The target was a cupin type-2 domain-containing protein, or possibly one domain of it: MLTPATVGSTSGFMGVAIVQPGDRIGEHYHPYSEEFVYVVCGELEVDLDGEPHPLRPEQGLMIPINMRHRFRNVGNVEARIVFHLGPLAPRPALGHVDTEGTDTVAAAPADRAQVRS

The starting binder was an antibody Fv with a heavy and a light variable domain: VH: EVQLVESGGGLVQPKGSLKLSCATSGFTSSRATFHWVRQAPGKDLEWVARITLLPANYATYYAASVKDRITISRDDSQSMLYLEMNSLRSEDTAMYYCVRRVGSPDGEIQFFWGQGTTLTVSS VL: EIQMTQTTSSLSASLGDRVTISCRASQDIEDSLNWYQQQPDGAVKLLIYYADVLASGVPSRFSGSGSGTDYSLTITNLEQEDIATYFCQQKFGGLYTFGGGTKLEIK

In silico complex, binder last:
Amino acid sequence: MLTPATVGSTSGFMGVAIVQPGDRIGEHYHPYSEEFVYVVCGELEVDLDGEPHPLRPEQGLMIPINMRHRFRNVGNVEARIVFHLGPLAPRPALGHVDTEGTDTVAAAPADRAQVRS
Amino acid sequence: EVQLVESGGGLVQPKGSLKLSCATSGFTSSRATFHWVRQAPGKDLEWVARITLLPANYATYYAASVKDRITISRDDSQSMLYLEMNSLRSEDTAMYYCVRRVGSPDGEIQFFWGQGTTLTVSS
Amino acid sequence: EIQMTQTTSSLSASLGDRVTISCRASQDIEDSLNWYQQQPDGAVKLLIYYADVLASGVPSRFSGSGSGTDYSLTITNLEQEDIATYFCQQKFGGLYTFGGGTKLEIK
């Protein structure tokens, strides 16, 4: 993670998320930040306000402020995305609102994607 | 208030072409996505096509039954949604609805449906 | 293309009853399923999304359940306004398909 705390950034932060086959980044939104996403490898679908949009390597998109989104690995190999959020929330805890309404944990509670840890 | 008004329906001969329009006044924001859904007389609802928003590059998706014959497009500057249909067949006869879909940060998902416009493909 | 089947096309019940409407997908759709209510005048309303999440403003007598290929909509304490046609719709993979609908009438 490239953040204010690690590199002194002032306008945003950047990271990598890794999503195993059949796993997902649960639904959430960012009340202060736009999120830019670029797919490094693997096959993903992003749900934007609950509507799926396929993402493949070398593709990207922007996720607007306050838009609910969820990433699912729909392929057979590990997926990786680079993401950037800006502007910064006043505090990191305010920058992410978990909205996962339905949990599919019964299928696979193992390695879930890490967005910020 | 959200109002969606379809137009451009009518009677067309087989293999003909038609362009349906939907006025989306005040609701063509970067957060809106749009669908066309049709319902043949006495039949089920059938999803036809959808178009995403600008942050997702206005990507389009089509039902297999209409792929390669139908094009969805949007013009946010004029608040218009379109469905261009070519090589029309009798099975394309239906009431066509435009649908505006919007989500919100609190998780509410709303669908706004137009009143529909009827396309009839003769013979 | 994913097929959605609602084998019951029409259903009659009494006010206050409990009914269950079924929907089957041709493959695992990972809870990517919505339920809609179409009024007799044609108006359509979202009831349930992600298989079991109640949409805002929808009465709690509506509930969704199921997973994988098999899904259900349950309505309890049927009221007169529940006269409608109910559709399931999958959104797995970004190509939408509707079920055939189940028309509910109250006697």
């Amino acid at each position: 993670m490239l953040t204010p705390a690690t590199v002194g950034s002032t306008s945003g932060f950047m990271g990598v998320a890794i999503v195993q086959p059949g796993d997902r980044i649960g639904e959430h939104y960012h009340p202060y930040s736009e999120e830019f996403v670029y797919v490094v490898c693997g096959e993903l679908e992003v749900d934007l306000d609950g509507e799926p949009h396929p993402l493949r390597p070398e593709q990207g998109l922007m996720i607007p402020i306050n838009m609910r989104h969820r990433f699912r690995n729909v392929g057979n190999v590990e997926a990786r995305i680079v993401f950037h959020l800006g502007p910064l929330a006043p505090r990191p805890a305010l920058g992410h609102v978990d909205t996962e309404g339905t949990d599919t944990v019964a299928a696979a509670p193992a390695d879930r994607a890490q967005v910020r840890s | 208030e959200v109002q969606l008004v379809e137009s451009g329906g009518g009677l067309v001969q087989p293999k003909g072409s038609l362009k349906l329009s939907c006025a989306t006044s005040g609701f063509t924001s970067s957060r809106a996505t749009f669908h066309w859904v049709r319902q043949a007389p006495g039949k089920d609802l059938e999803w036809v096509a959808r178009i995403t928003l600008l942050p997702a590059n206005y990507a389009t998706y089509y039902a297999a039954s209409v792929k390669d014959r139908i094009t969805i497009s949007r013009d946010d500057s004029q608040s218009m949604l379109y469905l261009e249909m070519n090589s029309l067949r009798s099975e394309d006869t239906a009431m066509y609805y435009c649908v505006r879909r919007v989500g919100s940060p609190d998780g509410e998902i709303q669908f706004f449906w137009g009143q529909g416009t009827t396309l009839t493909v003769s013979s | 293309e994913i097929q959605m089947t609602q084998t019951t096309s029409s259903l009659s019940a009494s006010l206050g009853d409990r009914v269950t409407i079924s929907c089957r997908a041709s493959q695992d759709i990972e809870d990517s399923l919505n339920w809609y209510q179409q009024q007799p005048d044609g108006a359509v309303k979202l009831l349930i999304y992600y298989a079991d999440v109640l949409a805002s403003g929808v009465p709690s007598r509506f509930s969704g359940s199921g997973s994988g290929t098999d899904y259900s909509l349950t309505i309890t304490n049927l009221e007169q306004e529940d006269i409608a046609t109910y559709f399931c719709q999958q959104k797995f993979g970004g190509l939408y398909t509707f079920g055939g609908g189940t028309k509910l009438e109250i006697k």

The site centred on a turn between target strands, from Asp49 through Gly50 to Glu51, with the loop carrying Asn66, Met67 and Arg68 nearby. Numbering is sequential along each chain. Binder residues are labelled heavy or light, and all others belong to the target. Every structure and every effect on binding came from computation, not experiment.

## Design 1: heavy Thr33

Heavy Thr33, which hydrogen-bonded to Glu51 and packed against it, was changed to Ser. Relative to the starting design, the edit left the predicted association essentially unaltered, and it was not kept. Serine retained the hydrogen bond without the packing, suggesting that the methyl group contributed little.

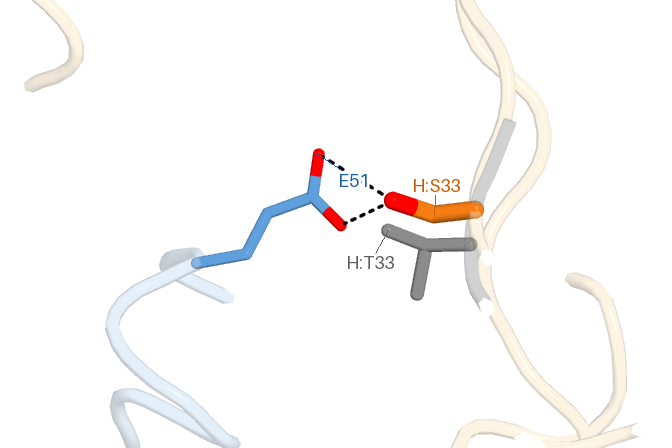
Heavy Thr33 to Ser beside Glu51, with the old side chain gray, the new one orange and target residues blue. Only one of the repeated predictions is pictured each time, with dashes for its possible hydrogen bonds; the description keeps to bonds found in a majority of the models.

## Design 2: heavy Arg101 and Pro105

This design combined heavy Arg101 to Gly with heavy Pro105 to Gly. The arginine had formed a salt bridge with Glu51 and a hydrogen bond to the Asp49 backbone, while the proline lay against Tyr29 and Asn66. The pair severely impaired predicted binding, and no reliable pose emerged. The glycines probably both removed contact surface and loosened CDR-H3, though their effects could not be separated.

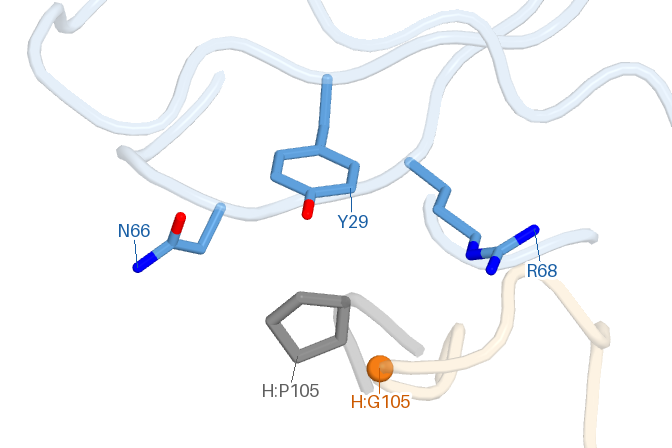
Heavy Pro105 to Gly, laid onto the earlier pose, with Tyr29, Asn66 and Arg68.

## Design 3: light Tyr50

Light Tyr50, resting against Gly50 and Arg70, was changed to Val. The variant was predicted to reduce affinity sharply and could not be placed with confidence. A short, branched side chain probably could not cover the surface that the ring had spanned.

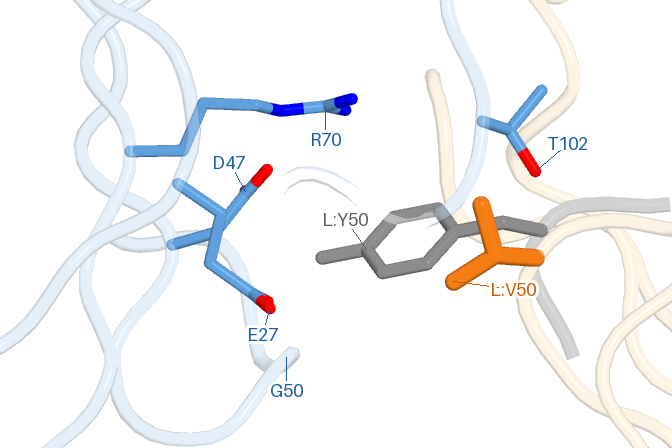
Light Tyr50 to Val, laid onto the earlier pose, near Asp47, Gly50 and Arg70.

## Design 4: heavy Arg31

Heavy Arg31 was changed to His. The arginine had formed a salt bridge with Asp49, hydrogen-bonded to the Asn66 backbone and packed against Met67. Relative to the running best, the edit greatly weakened the modelled association. The pose became uncertain, plausibly because histidine is shorter and largely uncharged.

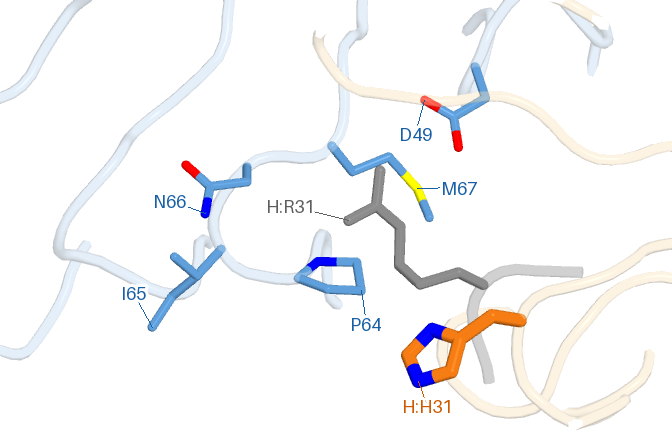
Heavy Arg31 to His near Asp49, Asn66 and Met67.

## Design 5: light Val53 and Tyr96

The edits were light Val53 to Tyr and light Tyr96 to Ala. The valine had no steady target contact, whereas the tyrosine hydrogen-bonded to Glu51 and packed against it. Together they badly impaired computed binding and left no dependable pose. Losing a partner of Glu51 was a likely cause, but the added ring might also have interfered.

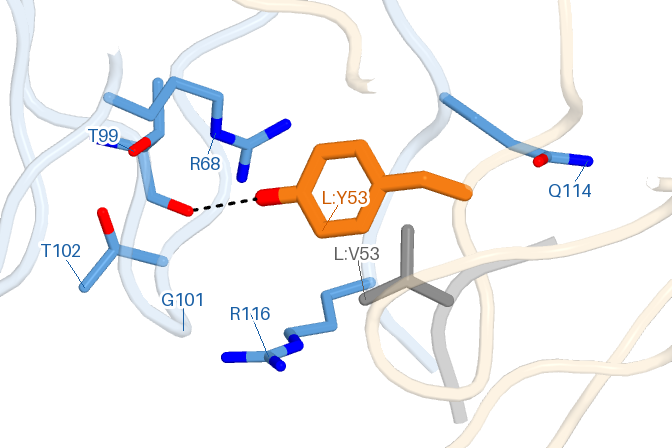
Light Val53 to Tyr near Arg68, Thr99 and Thr102.

## Design 6: light Asp52 and Tyr96

Light Asp52, which had no persistent target contact, was changed to Tyr, and light Tyr96, the partner of Glu51, to Ser. The variant lowered predicted affinity, and its placement was unresolved. Serine's hydroxyl probably fell short of Glu51. The loss of light Tyr96 was common to this design and the previous one, although neither isolated it.

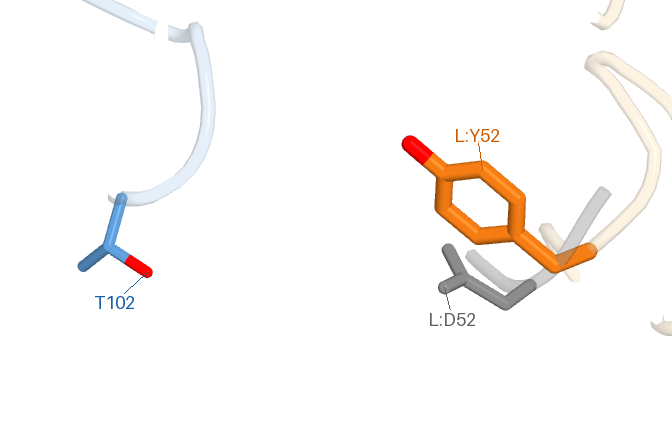
Light Asp52 to Tyr near Thr102.

## Design 7: heavy Ala56

Heavy Ala56, which only grazed Leu48, His53 and Leu61, was changed to Ile. The edit strengthened the predicted association, and this design became the running best. Isoleucine packed against those same residues, while heavy Leu53 gained contact with Met67. The larger side chain appeared to fill a mostly hydrophobic patch that alanine had left underused.

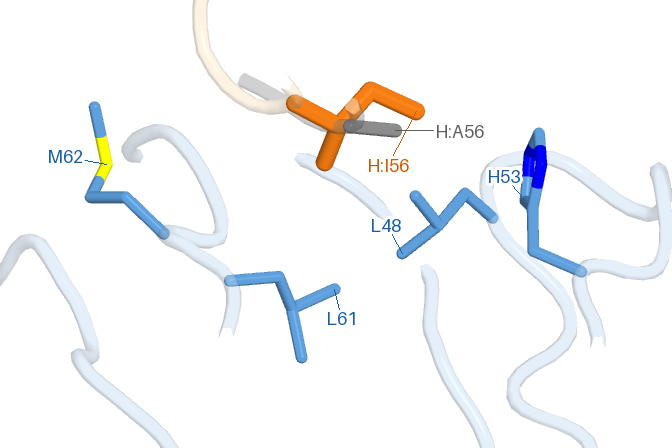
Heavy Ala56 to Ile among Leu48, His53, Leu61 and Met62.

## Design 8: heavy Arg31

With heavy Ile56 in place, heavy Arg31, the link to Asp49, Asn66 and Met67, was changed to Lys. This impaired modelled binding. Lysine held no steady target contact despite its positive charge. Taken with the histidine variant, this suggested a need for arginine's reach and its broad guanidinium group, which can donate hydrogen bonds in several directions.

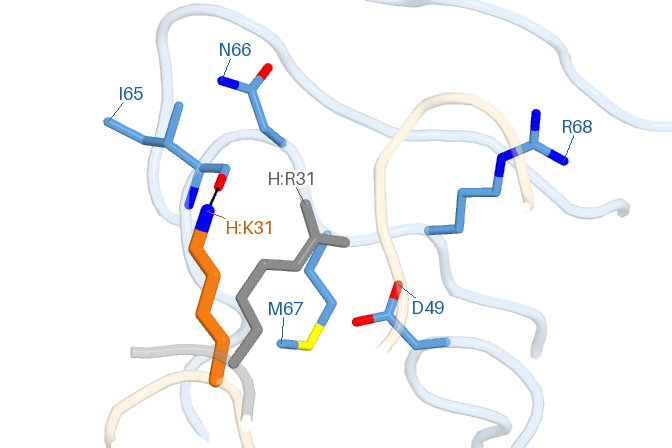
Heavy Arg31 to Lys near Asp49, Asn66 and Met67.

## Design 9: heavy Thr52

Heavy Thr52, packed against His53, was changed to Val. The variant was predicted to lose much affinity. Valine still met His53, but heavy Pro55 gained contact with Leu48 and Met67, and light Tyr50 lost Asp47. These shifts did not clearly explain so large a loss. The threonine hydroxyl may have helped to shape CDR-H2.

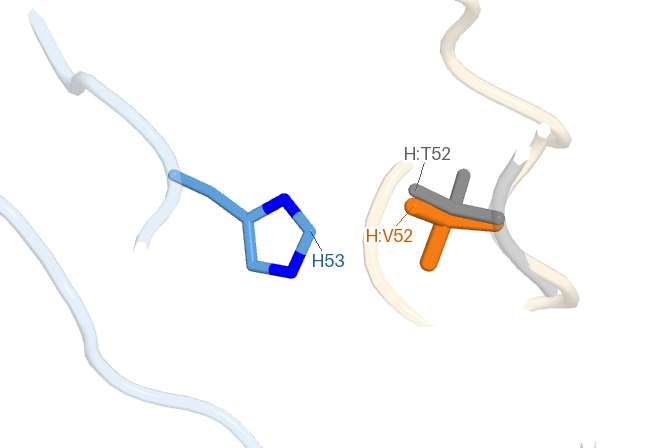
Heavy Thr52 to Val beside His53.

## Design 10: heavy Thr52 and Pro55

Heavy Thr52 to Arg was paired with heavy Pro55 to Ile. The threonine had touched His53, and the proline Met62 and Pro64. Relative to the running best, the computed association was far weaker, with no trustworthy pose. Crowding by arginine or loss of proline's backbone constraint could each have disturbed CDR-H2.

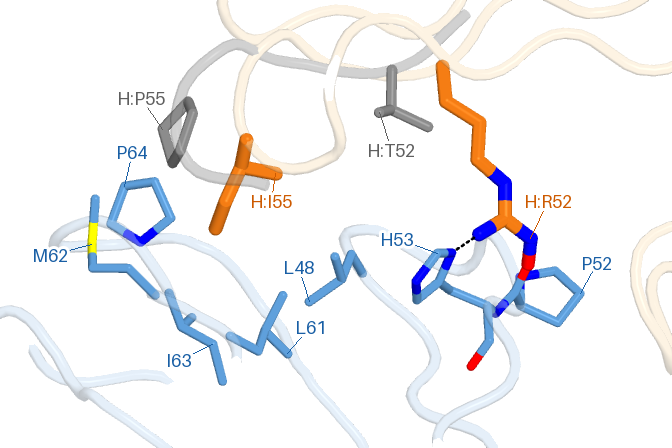
Heavy Thr52 to Arg and heavy Pro55 to Ile near His53, Met62 and Pro64.

## Design 11: heavy Gly107

Heavy Gly107, in marginal contact with Arg68, was changed to Asp. The edit strongly impaired predicted binding. The backbones of the new aspartate and heavy Ser104 both gained hydrogen bonds to Arg68, so the contacts did not account for the result. The loop may have needed a conformation that glycine adopts more easily.

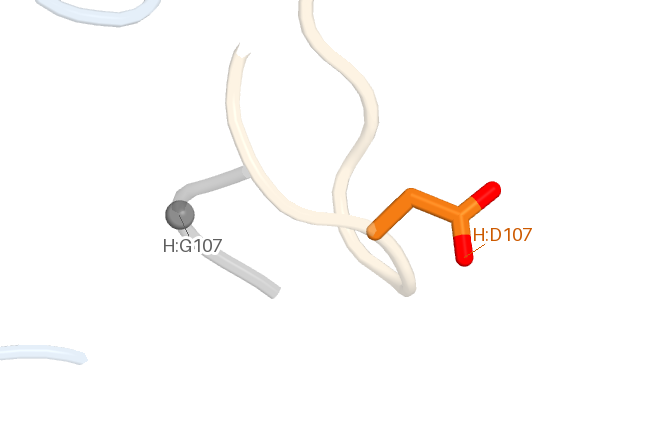
Heavy Gly107 to Asp, with the old binder laid onto the new pose and no target residue close enough to draw.

## Design 12: heavy His35

Heavy His35, hydrogen-bonded to Glu51, was changed to Phe. Predicted affinity fell steeply, and the complex could not be modelled confidently. Phenylalanine cannot donate that hydrogen bond, and probably put a nonpolar ring against the carboxylate.

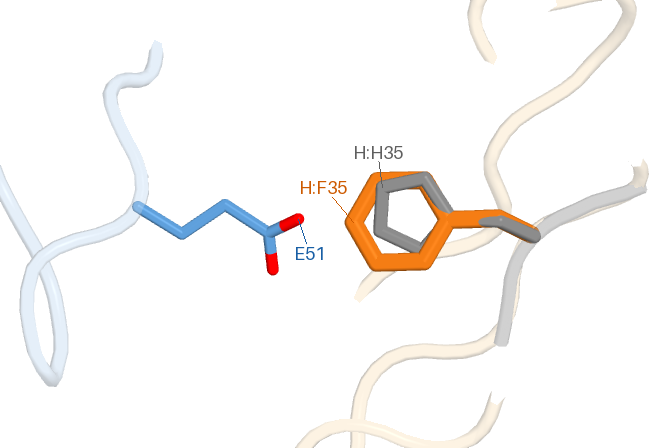
Heavy His35 to Phe, laid onto the earlier pose, beside Glu51.

## Design 13: heavy Gly103

Heavy Gly103, which scarcely reached Asp49, was changed to Leu. The modelled association was much weaker than that of the running best. Leucine packed against Asp49, but heavy Pro105 lost both its contact with Tyr29 and its backbone hydrogen bond to Arg68. In this setting, the branched side chain may have displaced the tip of CDR-H3.

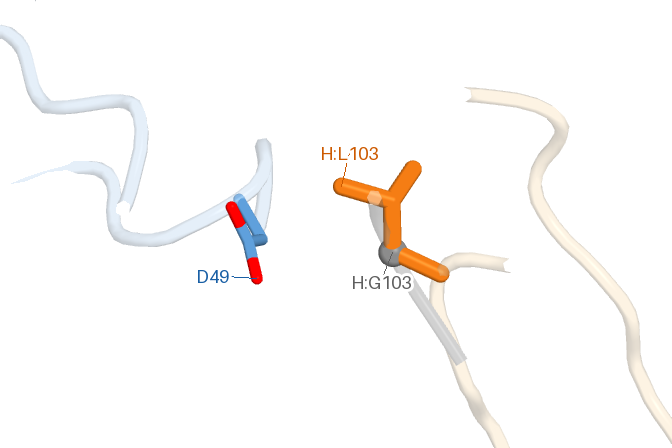
Heavy Gly103 to Leu beside Asp49.

## Design 14: heavy Asp106 and light Ser32

The edits were heavy Asp106 to Tyr and light Ser32 to Asp. The former residue had bonded to Arg68 through its backbone, and the latter had brushed Arg72. The combination impaired predicted binding. Heavy Tyr106 kept the backbone bond, while light Asp32 formed salt bridges with Arg70 and Arg72 but also approached Glu45 and Asp47. Repulsion may have offset the attraction, though neither edit was tested alone.

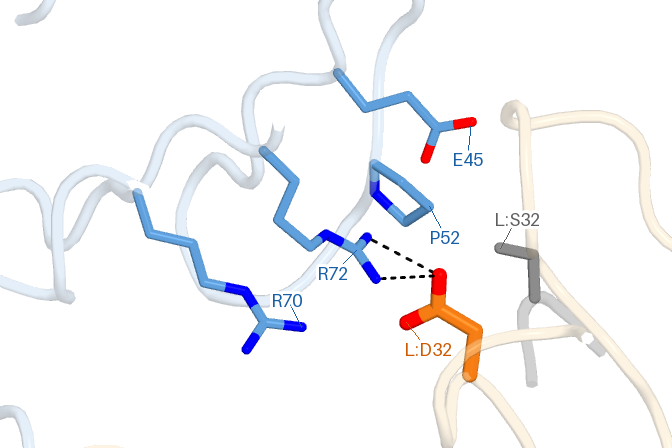
Light Ser32 to Asp among Glu45, Arg70 and Arg72.

## Design 15: light Lys91

Light Lys91, which hydrogen-bonded to the Gly50 backbone and packed against Pro52, was changed to Val. The variant was roughly neutral for predicted affinity and was not carried forward. Valine lost the hydrogen bond and hardly reached Pro52, while light Tyr50 lost Asp47 and light Gly93 lost Glu45. These contacts seemed to be dispensable.

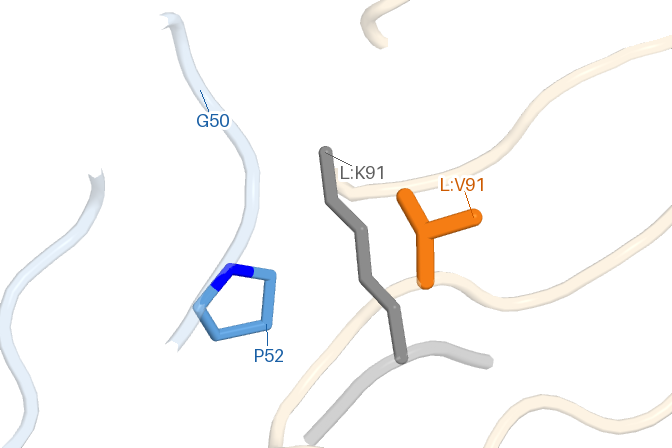
Light Lys91 to Val near Gly50 and Pro52.

## Design 16: heavy Arg101 and Gly103

Heavy Arg101 to Tyr was combined with heavy Gly103 to Met. The arginine had engaged Glu51 and the Asp49 backbone, and the glycine had only skimmed Asp49. The pair strengthened the predicted association, giving a new running best.

Tyrosine preserved the hydrogen bond to the Asp49 backbone and the packing on Glu51, and methionine lay against Asp49. Light Tyr50 gained contact with Glu27, and light Tyr96 with Pro52. Neither heavy Tyr101 nor heavy Arg50 now formed a salt bridge with Glu51, suggesting that close fit could replace charge pairing. Flexible, unbranched methionine may have fitted where leucine had not, or the tyrosine may have made room for it, so neither edit could be credited alone.

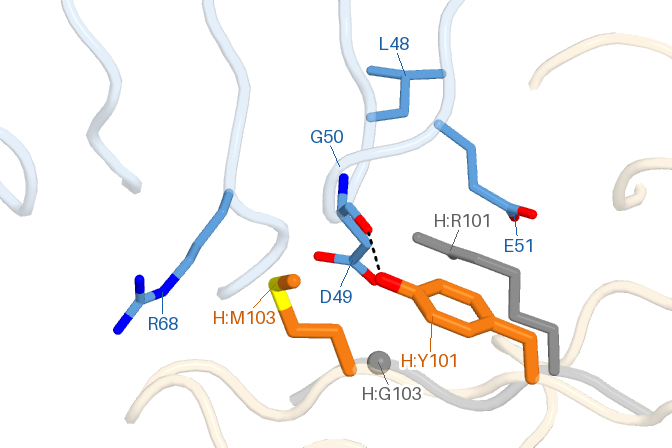
Heavy Arg101 to Tyr and heavy Gly103 to Met around Asp49, Gly50 and Glu51.

## Design 17: heavy Met103

Heavy Met103, packed against Asp49, was changed to Tyr. This greatly impaired computed binding. The ring touched Asp49, Gly50 and Arg68, but heavy Tyr101 lost its hydrogen bond to the Asp49 backbone. As with leucine, the added contact apparently came at a neighbouring residue's expense.

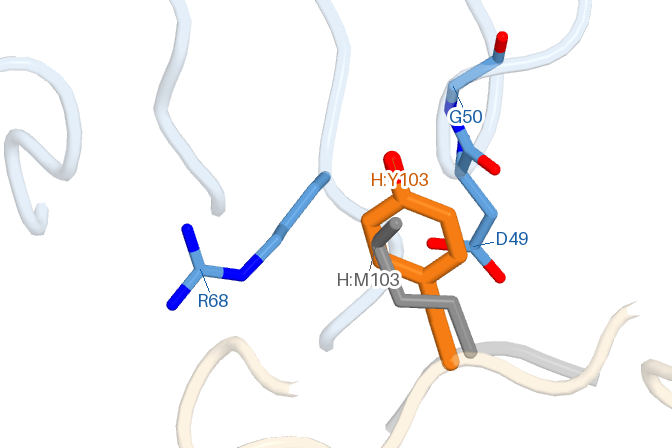
Heavy Met103 to Tyr near Asp49, Gly50 and Arg68.

## What the predictions favored

The best design overall was Design 16, carrying heavy Ala56 to Ile, heavy Arg101 to Tyr and heavy Gly103 to Met: VH: EVQLVESGGGLVQPKGSLKLSCATSGFTSSRATFHWVRQAPGKDLEWVARITLLPINYATYYAASVKDRITISRDDSQSMLYLEMNSLRSEDTAMYYCVRYVMSPDGEIQFFWGQGTTLTVSS VL: EIQMTQTTSSLSASLGDRVTISCRASQDIEDSLNWYQQQPDGAVKLLIYYADVLASGVPSRFSGSGSGTDYSLTITNLEQEDIATYFCQQKFGGLYTFGGGTKLEIK

Its predicted binding was far better than that of the starting design, although the modelled interface was only moderately confident.

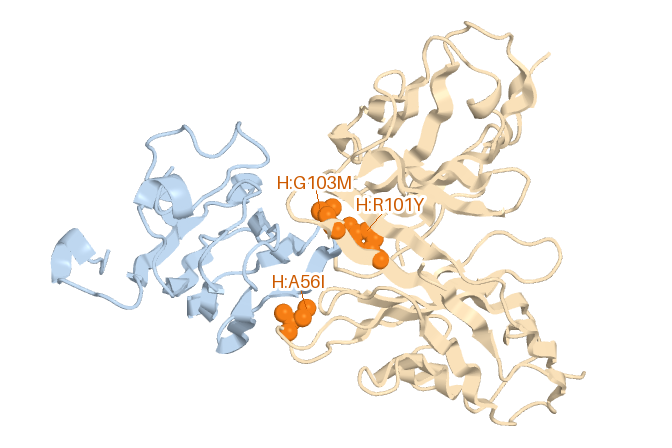
The final complex, with the target pale blue, the binder pale orange and side chains that differ from the start as orange spheres.

The predictions favored surrounding Glu51 with hydrogen-bond donors: heavy His35, light Tyr96 and a small hydroxyl-bearing residue at heavy 33. Asp49 was best served by arginine at heavy 31, with tyrosine at heavy 101 and methionine at heavy 103 taken as a pair. The patch of Leu48, His53 and Leu61 suited a hydrophobic isoleucine at heavy 56, and the surface over Gly50 and Arg70 suited the ring of light Tyr50. Light 91 tolerated either lysine or valine.

The predictions argued against leucine or tyrosine at heavy 103 and against replacing heavy Thr52 or heavy Gly107. Less firmly, since the evidence came from paired edits, they favored keeping heavy Pro55 and heavy Pro105 and avoiding an acidic residue at light 32, close to Glu45 and Asp47. Added bulk was favored where it filled available space while preserving the neighbouring hydrogen bonds to the Asp49 backbone and Arg68.